Scientist: The target is a MarR family DNA-binding transcriptional regulator from Paraoerskovia marina: MTTETTDAVGPHGGRTVDLLRALDEFARTQRDIGNRMAADLGLQRSTLTVLRILEREGSLPLGDLAAALRVDLSVASRHVNALVERGYVDREVCATDRRVRLLTLTGTGHATVRRISEVGAEIVAATFTSWTDTEIDDAVAVVTRVTEALQNA

The starting nanobody, numbered sequentially rather than by an antibody scheme, is: QVQLQESGGGLVQAGGSLRLSCAASGSISSFNIVGWYRQAPGKQRELLASIYSSGSTKYADSVKDRFTISRDNAKNTVYLQINSLKPEDTAVYYCNSFGIGAFFGLYDYWGQGTQVTVSS

Here is the predicted structure of the unmutated complex.
């Protein structure tokens, strides 16, 4: 919860707080878009990310998947279990080290990743259809400056 | 914005070695996966090696005995040591970082590439 009553610090008054609120709303909107896309495919957003990582990497032990997701092993395991049960992911024993369990996409998993990519491209195209190139460039410049400022804090 | 810049490519005789570098403008340790790819003319881009935030590494079978990926967080750089080079290794080499972002959760950052040319 962000309070508005203490904005008198610094040379900008409450404008800095307004900026932080706008960034929070932007982040929520990004998550909402991802959630809606996942829902259209019958999946959760975090599950889409697992599928994309596996498509990129080919095969991956659960520990490395958890590290890539920046979640603990139990969270990663739950995501994987759901995907295995639904037929998107297989578990395989590594041929060269039978203590290692590798996660791979099934044919259905690969098809789903292709659909995720198609839906993503459709959303971007539709969202900015009415924007000019100048408006896109201006948005990029402002977002880039804000990002750089925050990285240097 | 995060930028990746490859360096270390060039012309080398078969059997030689090069060390490719990928420098990031942001903290490289904040990326979940950093990888090296290559693309020869008329061929599809190929993943060669990945290094994860855990420090674990993975290699394509075609290169695992000759290539080594490593990370130096102090220098904010990922390296690909490429040894025993063959003319077939001639390609543009790209580094890529994969971060889990809020928008789509699918964001990649690509470098512009560095040319490696192996003569016989």
């Amino acid at each position: 919860m962000t309070t508005e009553t203490t904005d008198a610090v610094g040379p900008h008054g409450g404008r800095t707080v307004d900026l932080l609120r706008a960034l929070d709303e932007f982040a929520r909107t990004q998550r909402d878009i991802g959630n809606r896309m996942a829902a259209d495919l019958g999946l959760q957003r975090s599950t889409l990310t697992v599928l994309r990582i596996l498509e990129r990497e080919g095969s991956l032990p659960l520990g490395d998947l958890a590290a890539a997701l920046r979640v603990d092993l139990s969270v990663a395991s739950r995501h994987v279990n759901a995907l295995v049960e639904r037929g998107y992911v297989d578990r395989e024993v590594c041929a060269t080290d039978r203590r290692v369990r590798l996660l791979t996409l099934t044919g259905t998993g690969h098809a789903t990743v292709r659909r995720i990519s198609e839906v993503g491209a459709e959303i971007v195209a539709a969202t900015f259809t009415s924007w000019t190139d100048t408006e896109i460039d201006d948005a990029v410049a402002v977002v880039t400056r804000v990002t750089e400022a925050l990285q240097n804090a | 914005q995060v930028q990746l810049q490859e360096s270390g490519g060039g012309l080398v005789q078969a059997g030689g070695s090069l060390r490719l570098s990928c420098a990031a403008s942001g903290s490289i340790s904040s990326f979940n996966i950093v990888g090296w790819y290559r693309q020869a003319p008329g061929k599809q881009r190929e993943l060669l090696a990945s290094i994860y935030s855990s420090g674990s590494t993975k290699y394509a079978d075609s290169v695992k005995d000759r290539f080594t990926i490593s990370r130096d967080n102090a220098k904010n750089t990922v390296y690909l040591q490429i040894n025993s080079l063959k003319p077939e290794d001639t390609a543009v080499y790209y580094c890529n970082s994969f971060g889990i972002g809020a928008f789509f959760g699918l964001y990649d950052y690509w470098g512009q590439g560095t040319q490696v040319t192996v003569s016989s």

Where does it sit?

Colleague: On a mostly helical site. CDR1 meets target A68 and R70, CDR2 hydrogen-bonds to target E57 and D64, and CDR3 covers target M37, R52, I53 and R56. Every structure and outcome here is computed, not measured.

Scientist: Does G105P/L106P in CDR3 raise, lower or preserve binding?

Colleague: It roughly preserves predicted binding, so the starting design stays. Position 105 still has no steady contact, and P106 rests against target R52 as leucine did. Binder D108 gains a salt bridge to that arginine, without evident benefit.

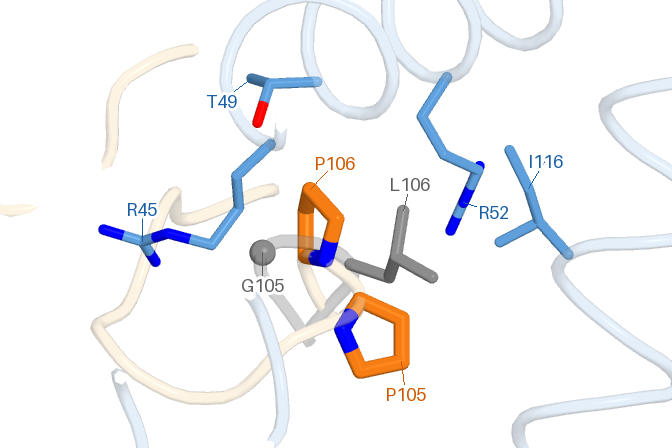
G105P/L106P near target R45, T49, R52 and I116, with old side chains gray, new ones orange and target residues blue. These views use one predicted model apiece and draw its polar contacts as dashes; the discussion ignores those that don't recur across predictions.

Scientist: Does the S30Q/S53E/K58Y mutant show enhanced affinity?

Colleague: No, predicted affinity is greatly diminished, with no reliable placement. The original CDR1 and CDR2 residues hydrogen-bond to target R70 and the backbone of target A67, E57 and S59. Bulkier replacements may not fit there.

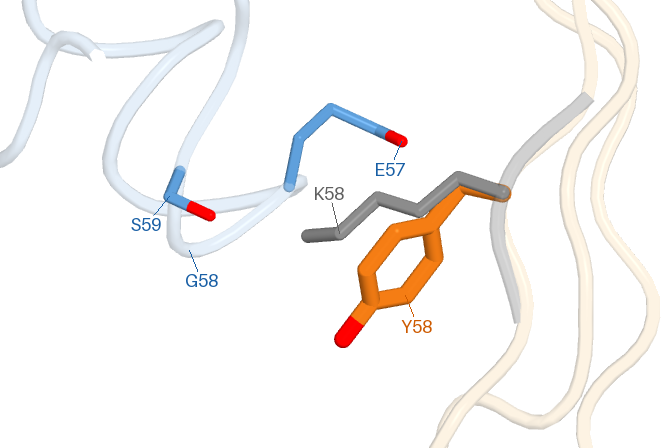
K58Y, overlaid on the earlier pose, near target E57, G58 and S59.

Scientist: Would Y52H/N96I make a stronger or weaker binder?

Colleague: Much weaker in the prediction, which finds no convincing pose. Y52 in CDR2 hydrogen-bonds to target E57, and N96 in CDR3 to target R56. Isoleucine's side chain cannot make that bond, and histidine may fall short of its partner.

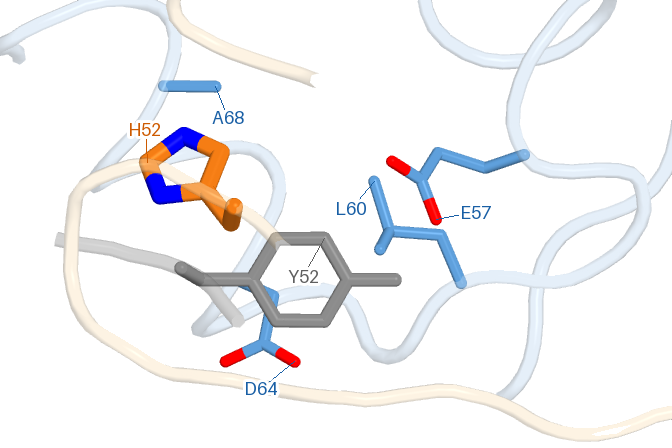
Y52H beside target E57, L60, D64 and A68.

Scientist: Is the binder improved by I100V/G105L?

Colleague: The prediction says so, making this the best design so far. In CDR3, V100 keeps target T49 and adds R52, while L105 only grazes the target. The pose shifts, costing two hydrogen bonds but bringing binder F103 against target M37 and V124. That nonpolar packing may explain the gain.

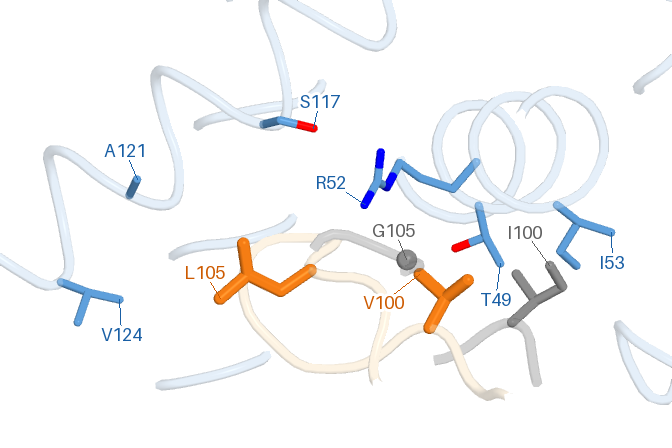
I100V/G105L near target T49, R52 and V124, with the old binder overlaid on the new pose.

Scientist: What does F98M/F104M/D108Q do to binding?

Colleague: It lowers predicted binding. In CDR3, F104 nestles among target G34, M37, R45, L48 and I116, and methionine keeps only L48 of these. Q108 reduces a salt bridge with target R56 to a hydrogen bond, while M98 trades target E57 for R52. The emptier pocket and lost charge plausibly both cost something.

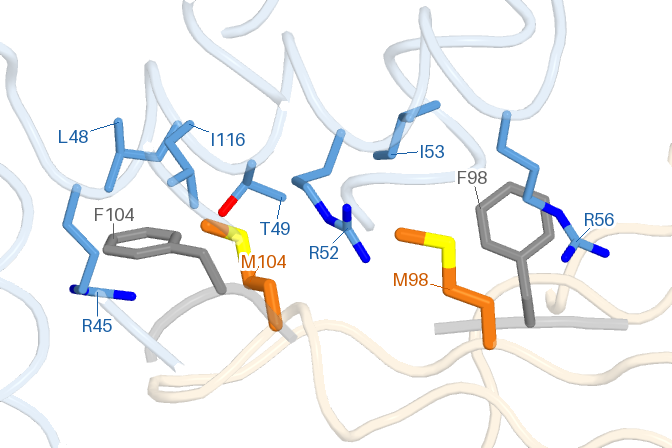
F98M/F104M among target R45, L48, I53, R56 and I116.

Scientist: Does F98R/V100T enhance affinity over the best design so far?

Colleague: No, modelled affinity falls sharply, and no trustworthy pose emerges. F98 lies against target I53, R56 and E57, so arginine might be repelled by R56. Threonine also puts a hydroxyl where valine packs against target T49 and R52.

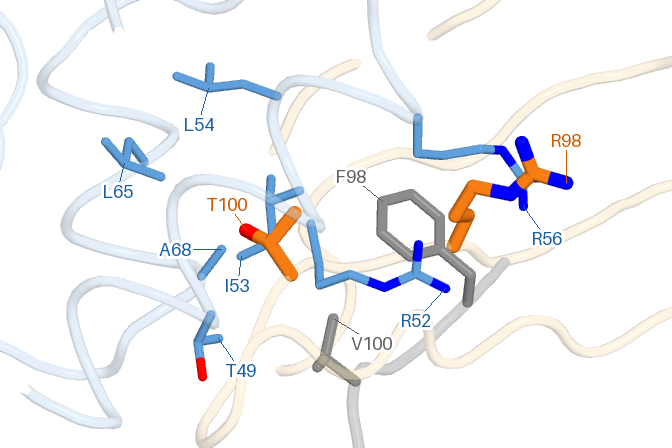
F98R/V100T, overlaid on the earlier pose, near target T49, R52, I53 and R56.

Scientist: Stronger or weaker with Y52F/F98L/V100I?

Colleague: Weaker, as modelled. F52 lacks the hydroxyl that bonds to target E57, L98 loses touch with that glutamate, and I100 only brushes the surface. The pose shifts and binder F103 leaves target M37 and V124, undoing the earlier gain in packing.

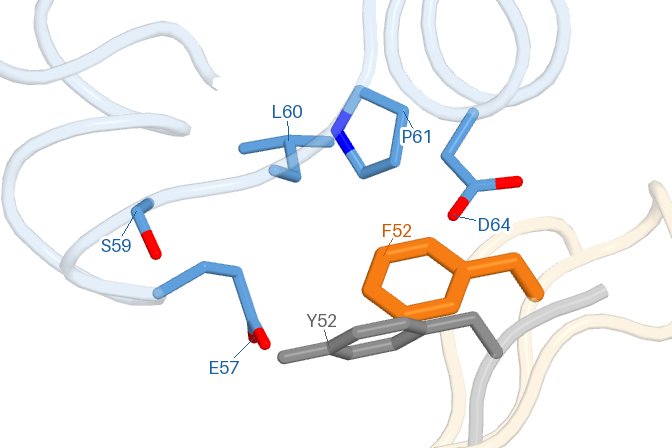
Y52F beside target E57, L60 and D64.

Scientist: Does S54Y/F104D/D108W improve the binder?

Colleague: It appears not; predicted binding is far worse, with no dependable pose. Aspartate would put a charge in F104's largely nonpolar pocket, tryptophan cannot form the salt bridge to target R56, and tyrosine may disrupt CDR2's bonds to target D64.

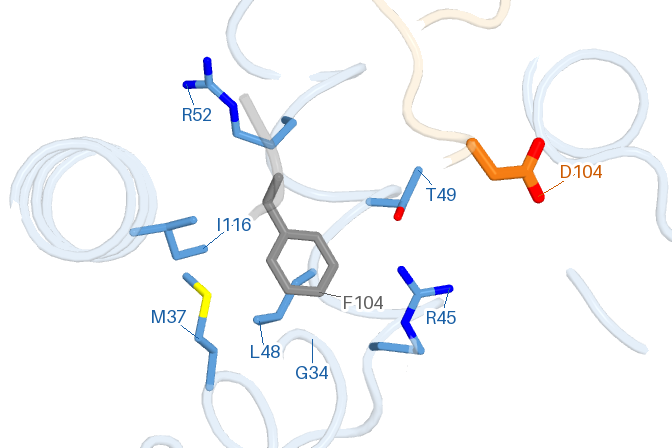
F104D, overlaid on the earlier pose, among target M37, R45, L48 and I116.

Scientist: Does Y52W/F103S/L106M raise or lower binding?

Colleague: It lowers predicted binding greatly. W52 loses the hydrogen bond to target E57, and M106 moves from target R56 to R52 as the pose shifts. F103 covers target I33, M37, I123 and V124, whereas serine meets only target Q30, probably leaving that greasy patch poorly covered.

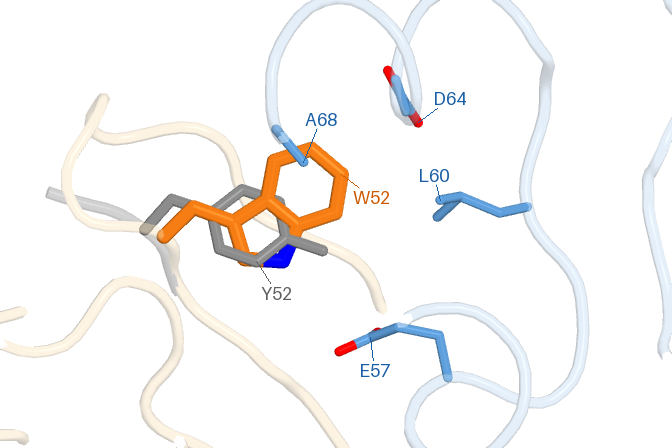
Y52W near target E57, L60, D64 and A68, with the old binder overlaid on the new pose.

Scientist: Is affinity enhanced in the Y52F/F98A/L106P mutant?

Colleague: No, it is predicted to be much diminished. F52 cannot hydrogen-bond to target E57, A98 retains only target R56, and P106 moves to target R52. Binder D108 also loses its salt bridge. Removing both a hydroxyl and a ring may loosen the grip around target I53 and E57.

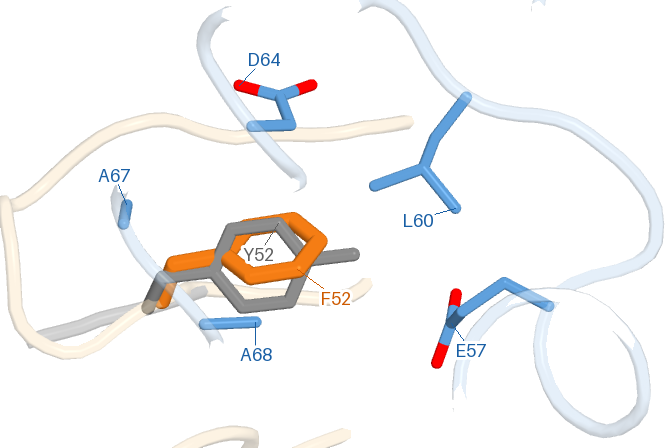
Y52F near target E57, L60, D64 and A68, with the old binder superimposed on the new pose.

Scientist: Would you call V34M/L106P/Y107L stronger or weaker?

Colleague: Stronger by prediction, and it becomes the best design so far. Positions 34 in CDR1 and 107 in CDR3 make no steady contact before or after. P106 trades target R56 for R52, binder L105 reaches target G120, and binder S50 regains its bond to target E57. Proline may help shape the loop, but it also appears in mutants that fail to improve, so the contacts leave the cause open.

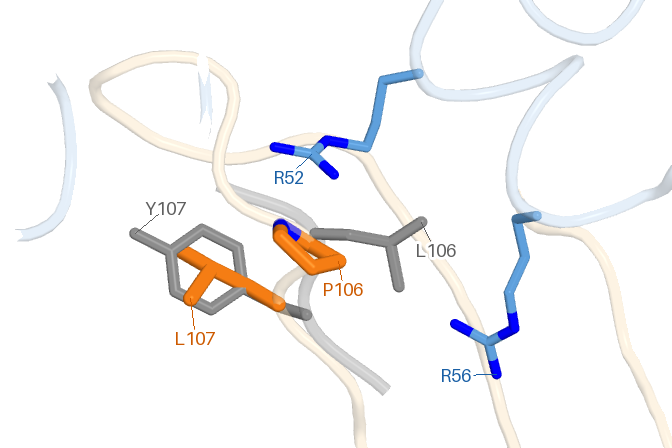
L106P/Y107L near target R52 and R56.

Scientist: Is the design improved by S56L/L105I?

Colleague: It appears so computationally, and both mutations carry forward. In CDR2, L56 leans on target D64, which serine hardly reached, though binder Y52 loses that contact. I105 extends from target G120 to A121 and V124. Its branching may suit that helix face of small, nonpolar residues, but neither mutation is tested alone.

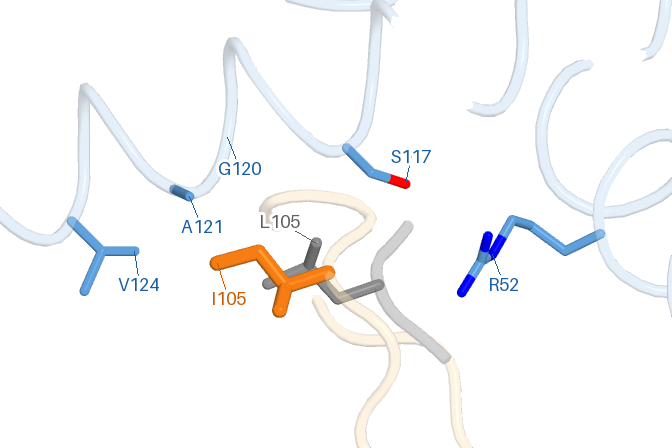
L105I beside target G120, A121 and V124.

Scientist: How does N32W/I105H affect binding?

Colleague: Predicted binding drops steeply. In CDR1, W32 meets target I53 but gives up asparagine's bond to the target A68 backbone and its contact with R70. The more polar H105 loses target G120, A121 and V124. Either loss could matter.

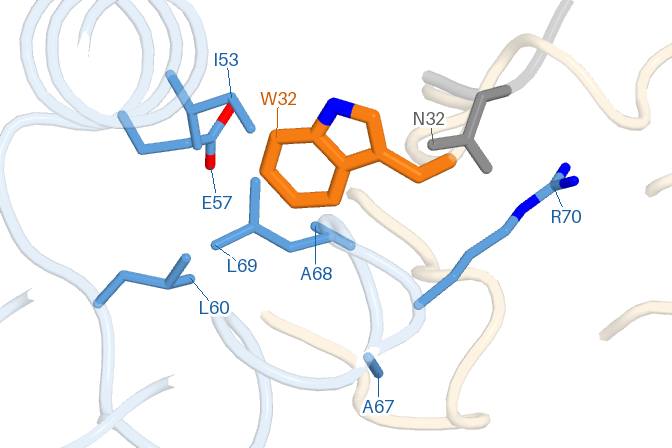
N32W near target I53, A68 and R70.

Scientist: Does S50N/Y52W show enhanced affinity?

Colleague: No, computed affinity is far lower. Binder S50 bonds to target R56 and E57, asparagine only to E57. W52 touches more residues but loses its own bond to that glutamate, suggesting that extra bulk cannot replace this polar network.

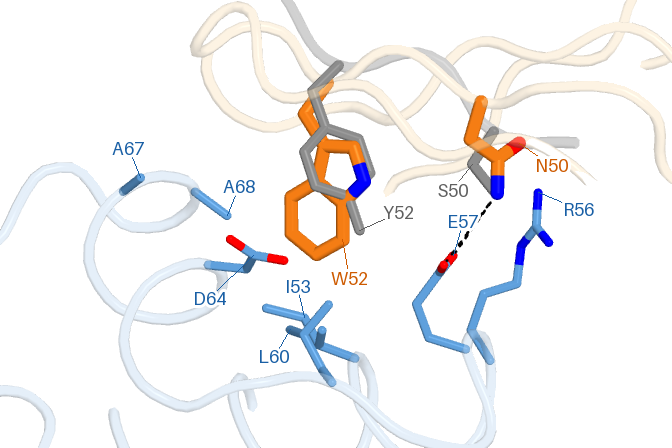
S50N/Y52W near target I53, R56, E57 and L60.

Scientist: Would I33R/S54A/F104L bind more strongly or more weakly?

Colleague: Far more weakly, the prediction says. R33 in CDR1 forms a salt bridge with target E57 but brings positive charge close to target R56, where isoleucine packed. Framework Y37 and L47 lose their contacts with R56 too. L104 no longer reaches target L48, while position 54 still just skims target A67. Repulsion and a less filled pocket are plausible causes.

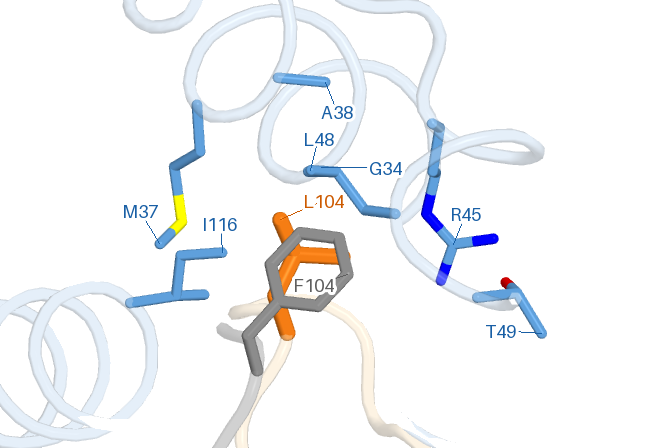
F104L among target G34, M37, R45, L48 and I116.

Scientist: Is V100I/P106L an improvement?

Colleague: It appears not; predicted binding worsens. Both restored residues still touch target R52, and I100 adds target T49, so local contacts don't explain it. Binder N32 loses target A68 and R70, hinting at an indirect effect.

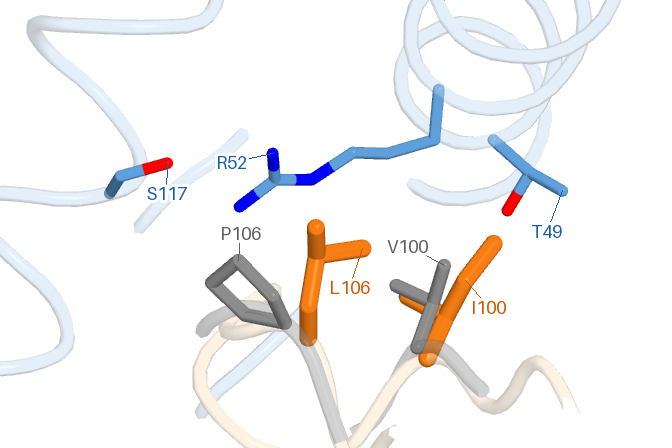
V100I/P106L near target T49, R52 and S117.

Scientist: Which design is best overall?

Colleague: The one carrying V34M/S56L/I100V/G105I/L106P/Y107L. It is predicted to bind far better than the start, with a confidently modelled interface: QVQLQESGGGLVQAGGSLRLSCAASGSISSFNIMGWYRQAPGKQRELLASIYSSGLTKYADSVKDRFTISRDNAKNTVYLQINSLKPEDTAVYYCNSFGVGAFFIPLDYWGQGTQVTVSS

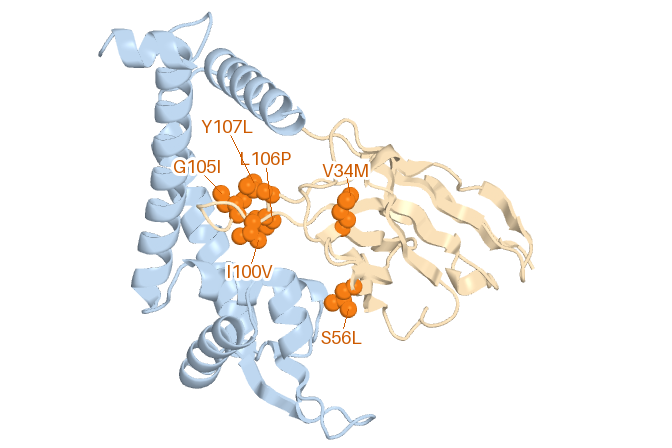
The final complex, with the target pale blue, the binder pale orange and side chains that differ from the start as orange spheres.

Scientist: So what does this target want from a binder?

Colleague: The predictions favor two anchors, although grouped mutations make individual roles inferences. One surrounds target R56 and E57, with hydrogen bonds from binder Y37, S50, Y52 and N96 and nonpolar support from binder I33, L47 and F98. The other is hydrophobic: aromatic binder F103 and F104 against target M37, L48, I116 and V124, with branched I105 alongside.

Around these, they favor binder N32 bonding to the target backbone, leucine at 56, and compact V100 and P106 against target R52. They disfavor replacing binder Y52, losing the rings at 98, 103 or 104, adding positive charge beside target R56, and putting polar side chains on the nonpolar patches.